The target was pyridoxal phosphate homeostasis protein from bacteria.

Target sequence: MSIADNLAIIREKIAAAARRAGRDPAEVRLVAVSKTKPAEAVDEAARAGQRLFGENYVQEFTAKAPAVREAVEWHFIGHLQSNKVKSLAGLVSMIHSVDRLSLAEEIDRQWGRLGAVCDILVQVNIAGEATKSGTSAAELVALVRAVAALPHLRVQGLMTMPPFFDDPEGARPYFRQLKRLAGIVAAEGIPNVAMAELSMGMSGDFEAAVEEGATLVRVGTALFGEREYRL

Starting nanobody sequence: EVQLVESGGGLVQPGGSLTLSCAASGFTRTPLYMAWYRQAPGKKRELVAGITQLGVKNYMDSVKGRFTISRDNAKNSVYLQMNSLRAEDTAVYYCATFYLIRHLAKLVWGQGTLVTVSS

This is the structural model for those sequences.
């Protein structure tokens, strides 16, 4: 099936899941995960009406973005080393993967040099796995409060990546918990913080994520197909 | 509204040098990313070098060590110093810039300048 056909199917599944949960489908945006895909695949999806793309690797992104000819919006959704923030500055409209103050401070410095503000999501490691990215639920409020004091970034919500499950329903409790944590952060009344976005749900479980309140779903394989293109 | 004006193309012998220039006008903010592309006859247009507003540079492998990209943010200009030119560098060179409109990265092209490397 073509990328255009896959996009139509995914958008209908998102809309149906939103309606099942009593939500307006317009509350949910698809982030087309384009890691390992060539610029031609991004252009094909953009011609089919997809505007928002997510990249995971800075070196790949910096090579790919200038090669894309269609007008697109870029989010960065992968783990971000502080020394690579400068390469993204001004080129992405949101970073989903902020999980520590030192990273937020670097984002603030580099966007500050542009006279701009970067929208960010704070990544939460809900399962508590020590080898995975994300701040703990216990440290979340303290991190958001410290990050919110920085003048060149703006907290817009939270992101999570649950453990892998064969049954997509296994991820649902993690989505539910991220929404609960967003409510806890919102109740703190921290200035310049919004909990408008929940970035959760991927190719295998995005319908469950939408039902649990996702506003951004990150879909790669179901859109672009299973085989990776060579870069 | 944004316009790019290239200059500096021409005929040069192998091993020679040229400097390409590109000035952006009609812009209320400094362009975020400026780049040079090239297109040889029958080939796809390819990225040669790019430079971010903060000075982070990127080069295609075949030009590393021979080409240097630079920019002057005050003039909204980008430059490509091409040294040790080879016949395979013969192409039309295009200046390009990316800037954001409502979060969309939009690509704008110049008209192109021809570089011919031949004896």

All structures and binding effects described here were predicted by computation rather than measured.

The first design carried Q53→N in the nanobody's CDR2 (residues are numbered sequentially along each chain) and was a poorer predicted binder than the start. Asparagine kept the amide on a side chain one methylene shorter. Neither version could be placed reliably on the target, so no contact explained the difference, and the start remained the current lead.

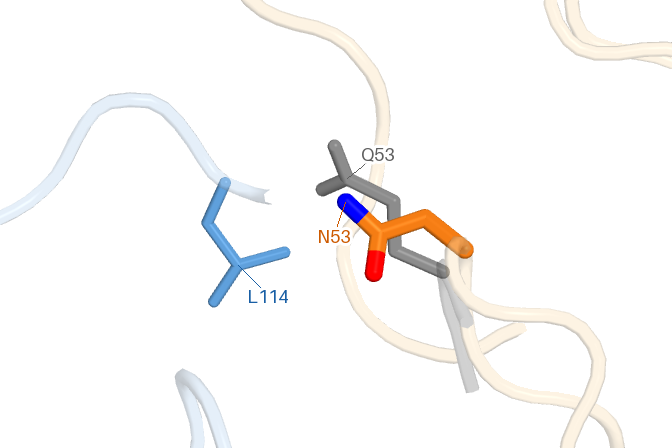
Q53→N beside target L114, with the old side chain in gray, the new one in orange and the target in blue. Throughout, dashed lines are the polar contacts of just the one model drawn; the text follows the consensus of the predictions, so the two can differ.

L104→D, in CDR3, also gave a poorer predicted binder and was dropped. Trading a hydrophobic side chain for a carboxylate might have made the loop costlier to bury, but the binding mode stayed uncertain before and after, leaving that a chemical guess.

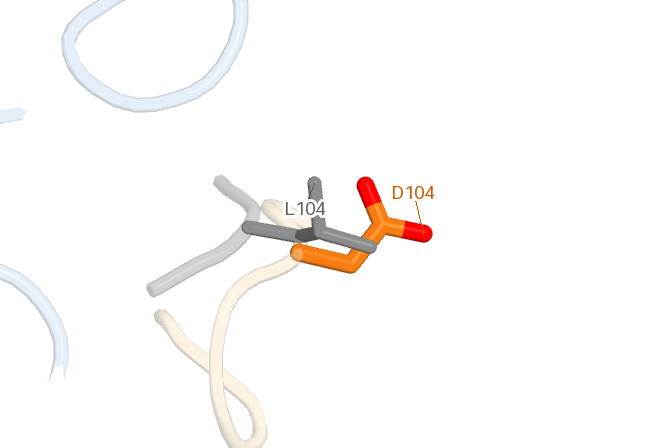
L104→D, with the old binder laid onto the new pose and no target residue near enough to draw.

With H103→R, one residue earlier in CDR3, the nanobody was a better predicted binder and became the current lead. The histidine version had no dependable placement, whereas arginine lay against target E73 and S93 and formed salt bridges with E73 and D119. Its long reach and steady positive charge probably suited this acidic patch well enough to outweigh repulsion from nearby target R29.

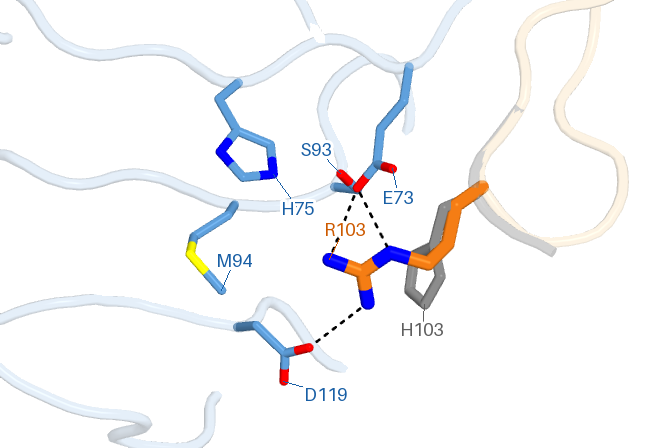
H103→R among target E73, H75, S93, M94 and D119.

The CDR3 replacement A105→V made a better predicted binder and was carried forward. Both residues formed the same main-chain hydrogen bond with V72, in a target strand, so the differences lay elsewhere. Binder L47, L104 and K106 gained packing against target P66, R51 and A71, respectively. Binder Y37 lost a hydrogen bond to the backbone of target A67, and binder R45 no longer sat near the like charge of target R69. Being β-branched, valine may have favored an extended backbone and helped seat its neighbors.

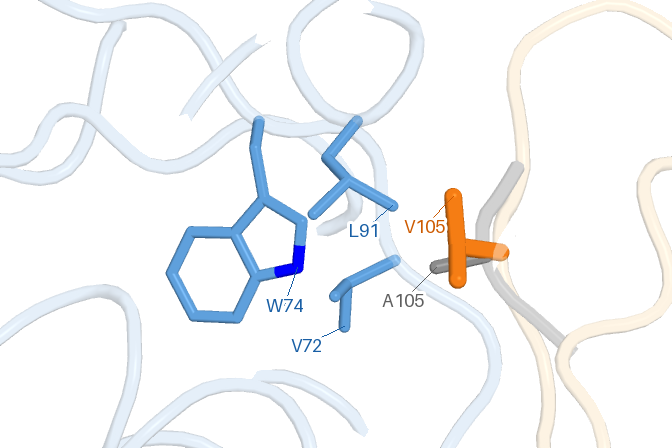
A105→V with target V72, W74 and L91.

Back in CDR2, Q53→F produced a poorer predicted binder than the current lead. Phenylalanine rested on target L114 just as glutamine had, and binder V105 gained contact with target W74. These contacts did not account for the decline, though the aromatic ring evidently found no new partner. Glutamine stayed.

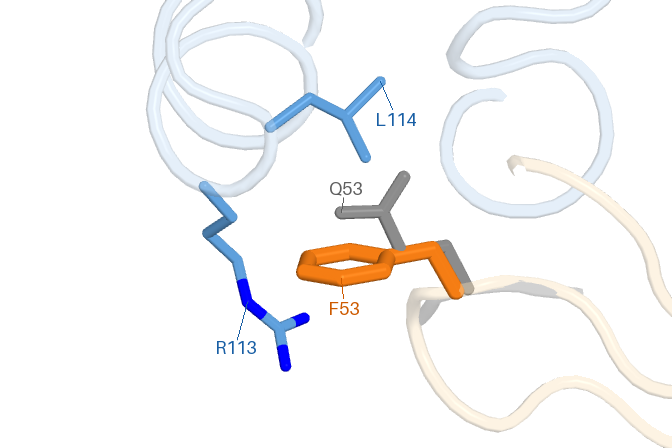
Q53→F next to target R113 and L114.

A design with V105→Q in CDR3 was about as good a predicted binder as the current lead, which kept its place. Glutamine preserved the main-chain bond to target V72 and added hydrogen bonds to target W74 and the backbone of A65. However, binder F98 lost its packing against target A65 and P66, binder K106 left target A71, and binder R45 again approached target R69. The polar gains may simply have been cancelled by the disturbance around them.

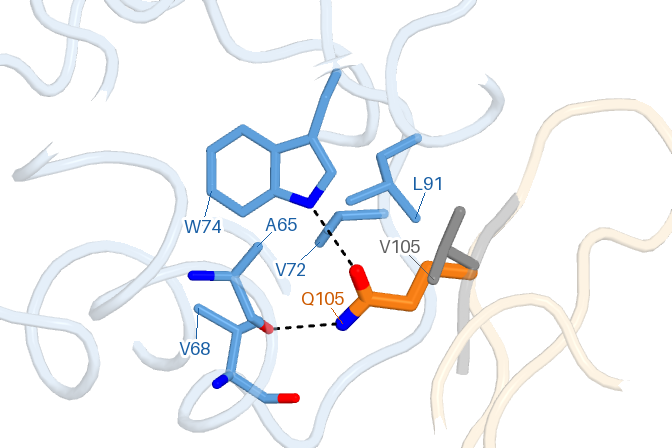
V105→Q amid target A65, V68, V72, W74 and L91.

Reversing a CDR3 charge with K106→E yielded a poorer predicted binder, so lysine was retained. Either side chain lay against target A71, but with glutamate present, binder F98 lost contact with target L91. A71 sits between E70 and E73 in an acidic stretch of the target, which may have made a negative charge unwelcome.

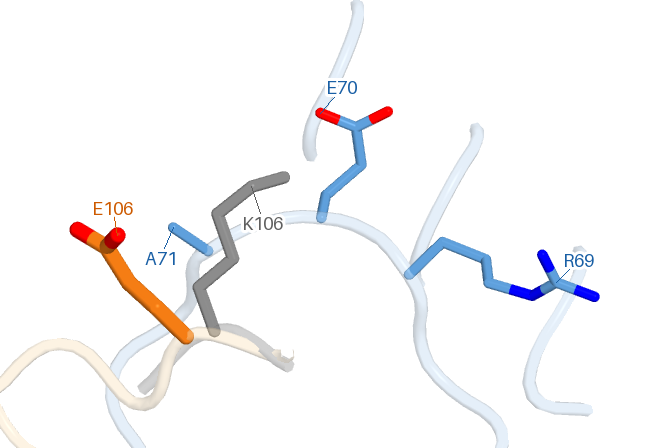
K106→E alongside target R69, E70 and A71.

The design carrying V105→N in CDR3 was a poorer predicted binder than the current lead and was set aside. Asparagine held the main-chain bond to target V72 and added a hydrogen bond to the backbone of target L91, while binder R103 was no longer close to target R29. Those changes looked favorable and did not explain the result. Perhaps burying the amide cost more than its bond repaid, or asparagine supported an extended backbone less well than valine.

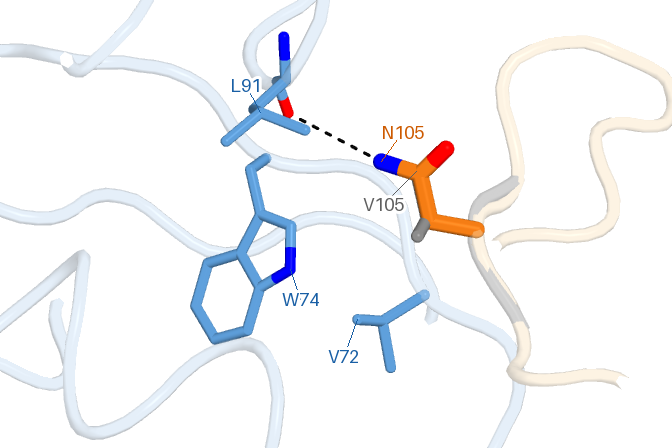
V105→N near target V72, W74 and L91.

F98→I, near the beginning of CDR3, left the nanobody a poorer predicted binder. The phenylalanine ring had spanned A65 and P66 in a target helix and L91 in a target loop, whereas isoleucine reached only P66. Although binder V105 picked up contact with target W74, the smaller side chain apparently covered too little of this nonpolar surface. The current lead kept F98.

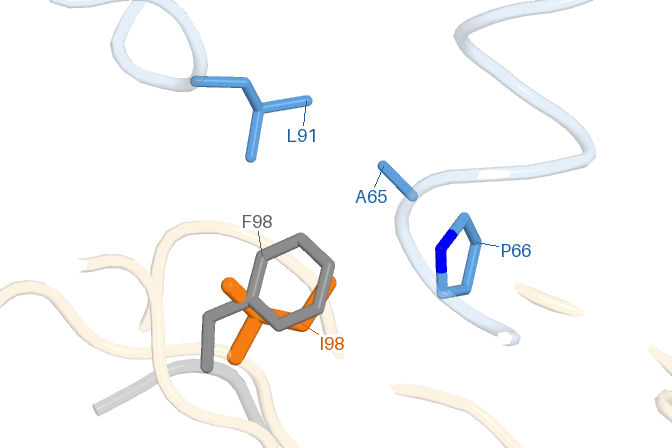
F98→I with target A65, P66 and L91.

Next came K106→D in CDR3, a poorer predicted binder that was not kept. Aspartate maintained lysine's contact with target A71, and nothing else shifted to explain the loss. Since both acidic replacements fell behind despite their different lengths, charge seemed the likeliest common cause.

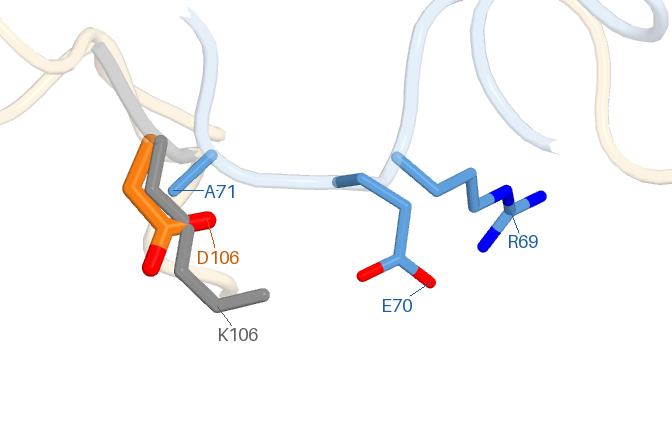
K106→D beside target R69, E70 and A71.

In CDR2, L54→F gave a far poorer predicted binder, and the current lead stood. Leucine had nestled against K86, R113 and L114, all in target helices, but with phenylalanine the nanobody no longer had a well-defined position on the target. The larger, rigid ring probably could not fit where leucine had, which suggested that shape mattered here as well as hydrophobicity.

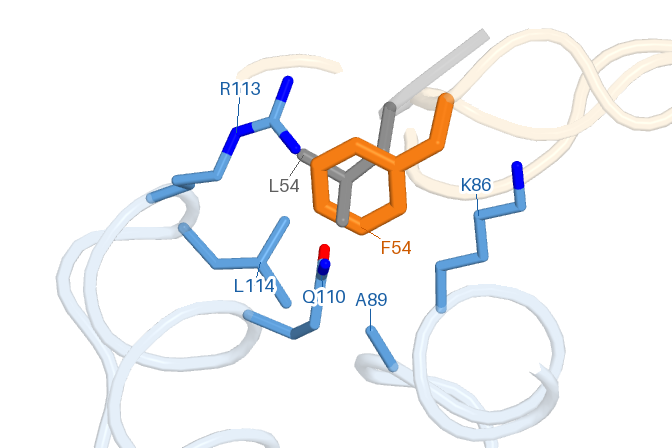
L54→F among target K86, A89, Q110, R113 and L114.

Lengthening a CDR2 side chain through N58→Q made a better predicted binder, which took over as the current lead. Asparagine had made no consistent contact with the target, while glutamine hydrogen-bonded to the backbone of target T62, in a helix. The extra methylene plausibly brought the amide within reach. Binder V105 also gained packing against target W74, though that contact had appeared in poorer designs too.

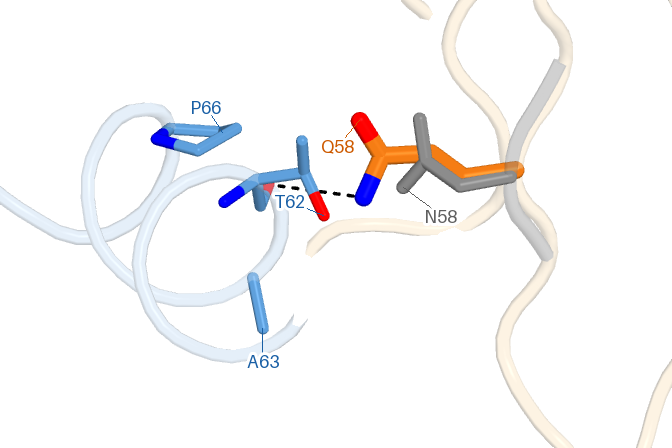
N58→Q near target T62, A63 and P66.

On this background, the CDR3 replacement V105→Q was tried again and gave a poorer predicted binder. Glutamine kept the main-chain bond to target V72 and hydrogen-bonded to target W74 and the A65 backbone, but this time at the expense of valine's packing on W74. Binder V56 gained contact with target S87, while binder F98 and K106 lost theirs with target A65 and A71, respectively. The lost packing may have outweighed the gains, and valine remained.

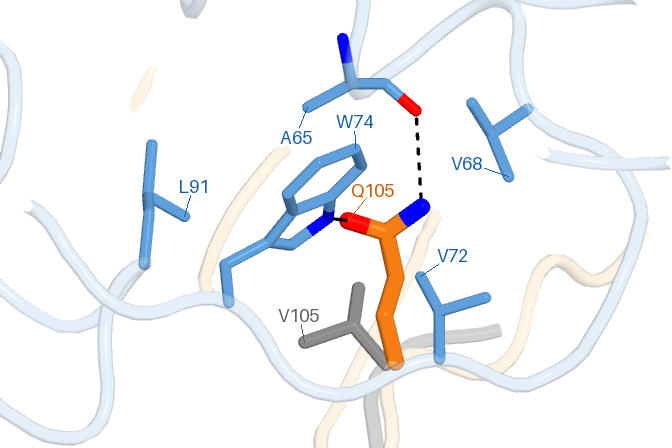
V105→Q with target A65, V68, V72, W74 and L91.

A design combining T28→P in CDR1 with L100→I in CDR3 was a better predicted binder, and both replacements passed into the current lead. Position 28 made no lasting target contact with either residue, and isoleucine at 100 only grazed target G90, as leucine had. Binder R103 even lost its salt bridge to target E73, so the contacts did not explain the improvement. Proline and a β-branched residue might have stiffened their loops, but neither was tested alone and neither could be given the credit.

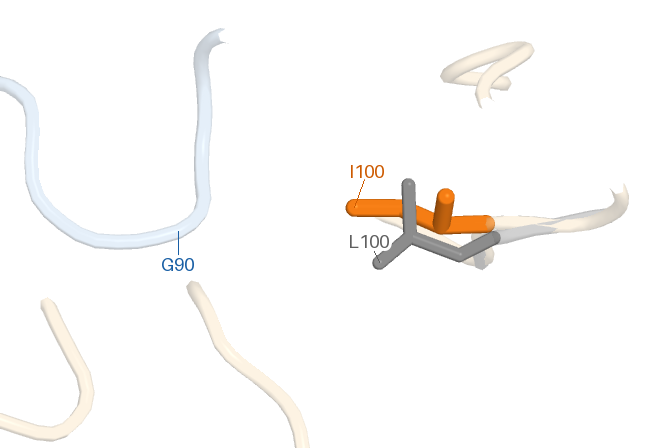
L100→I next to target G90.

Introduced into the CDR3 of that design, V105→Q gave neither a clearly better nor a clearly poorer predicted binder, and it was not adopted. The main-chain bond to target V72 persisted, but valine's packing against target W74 disappeared, and glutamine formed none of its earlier side-chain hydrogen bonds. At target E73, binder R103 regained its salt bridge while binder L104 lost contact. These changes seemed roughly to offset one another.

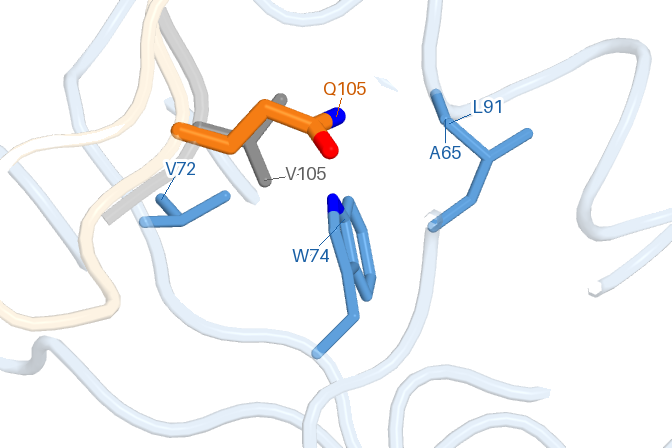
V105→Q beside target A65, V72, W74 and L91.

The best design in the series combined T28→P, N58→Q, L100→I, H103→R and A105→V. It was a far better predicted binder than the start, with a confidently modelled interface.

Final nanobody sequence: EVQLVESGGGLVQPGGSLTLSCAASGFPRTPLYMAWYRQAPGKKRELVAGITQLGVKQYMDSVKGRFTISRDNAKNSVYLQMNSLRAEDTAVYYCATFYIIRRLVKLVWGQGTLVTVSS

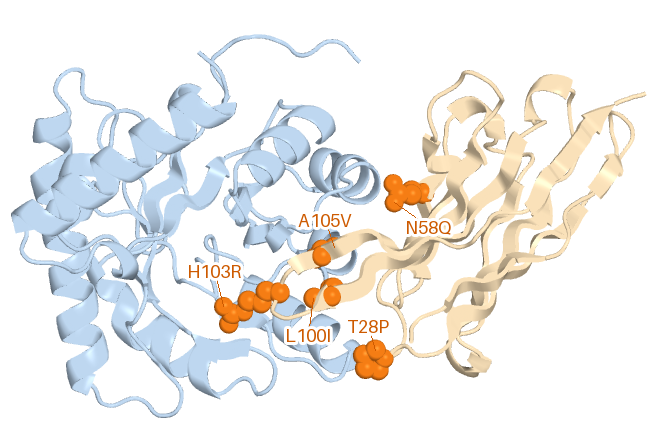
The whole final complex, with the target in pale blue, the binder in pale orange and the side chains that differ from the start as orange spheres.

Overall, the predictions favored a CDR3 that ran along the target strand from V72 to W74. Arginine at binder position 103 reached target D119, and its bridge to E73 appeared dispensable. Binder L104 lay against target R51, A71, V72 and E73, while V105 paired with the backbone of target V72 and leaned on W74. Glutamine at 105 at best matched valine, and alanine and asparagine fell short. Lysine was preferred to acids at 106, beside target A71, and the broad ring of F98 was preferred to isoleucine over target A65, P66 and L91.

In CDR2, the favored residues were leucine at 54, fitted among target K86, Q110, R113 and L114, glutamine at 53 against target L114, and glutamine at 58, long enough to reach the backbone of target T62. Other contacts went untested: binder Y33, Y37 and L47 gathered around target P66, binder R45 and W109 met target R69, binder L32 touched target G90 and L114, and binder V56 lay on target K86. Binder P28 and I100 were supported only as a pair.

The predictions argued most strongly against phenylalanine at binder position 54, and also against asparagine or phenylalanine at 53 and negative charge at 104 or 106. They favored a new hydrogen bond where the existing packing survived, as at 58, but showed no benefit from trading that packing for polar contacts at 105.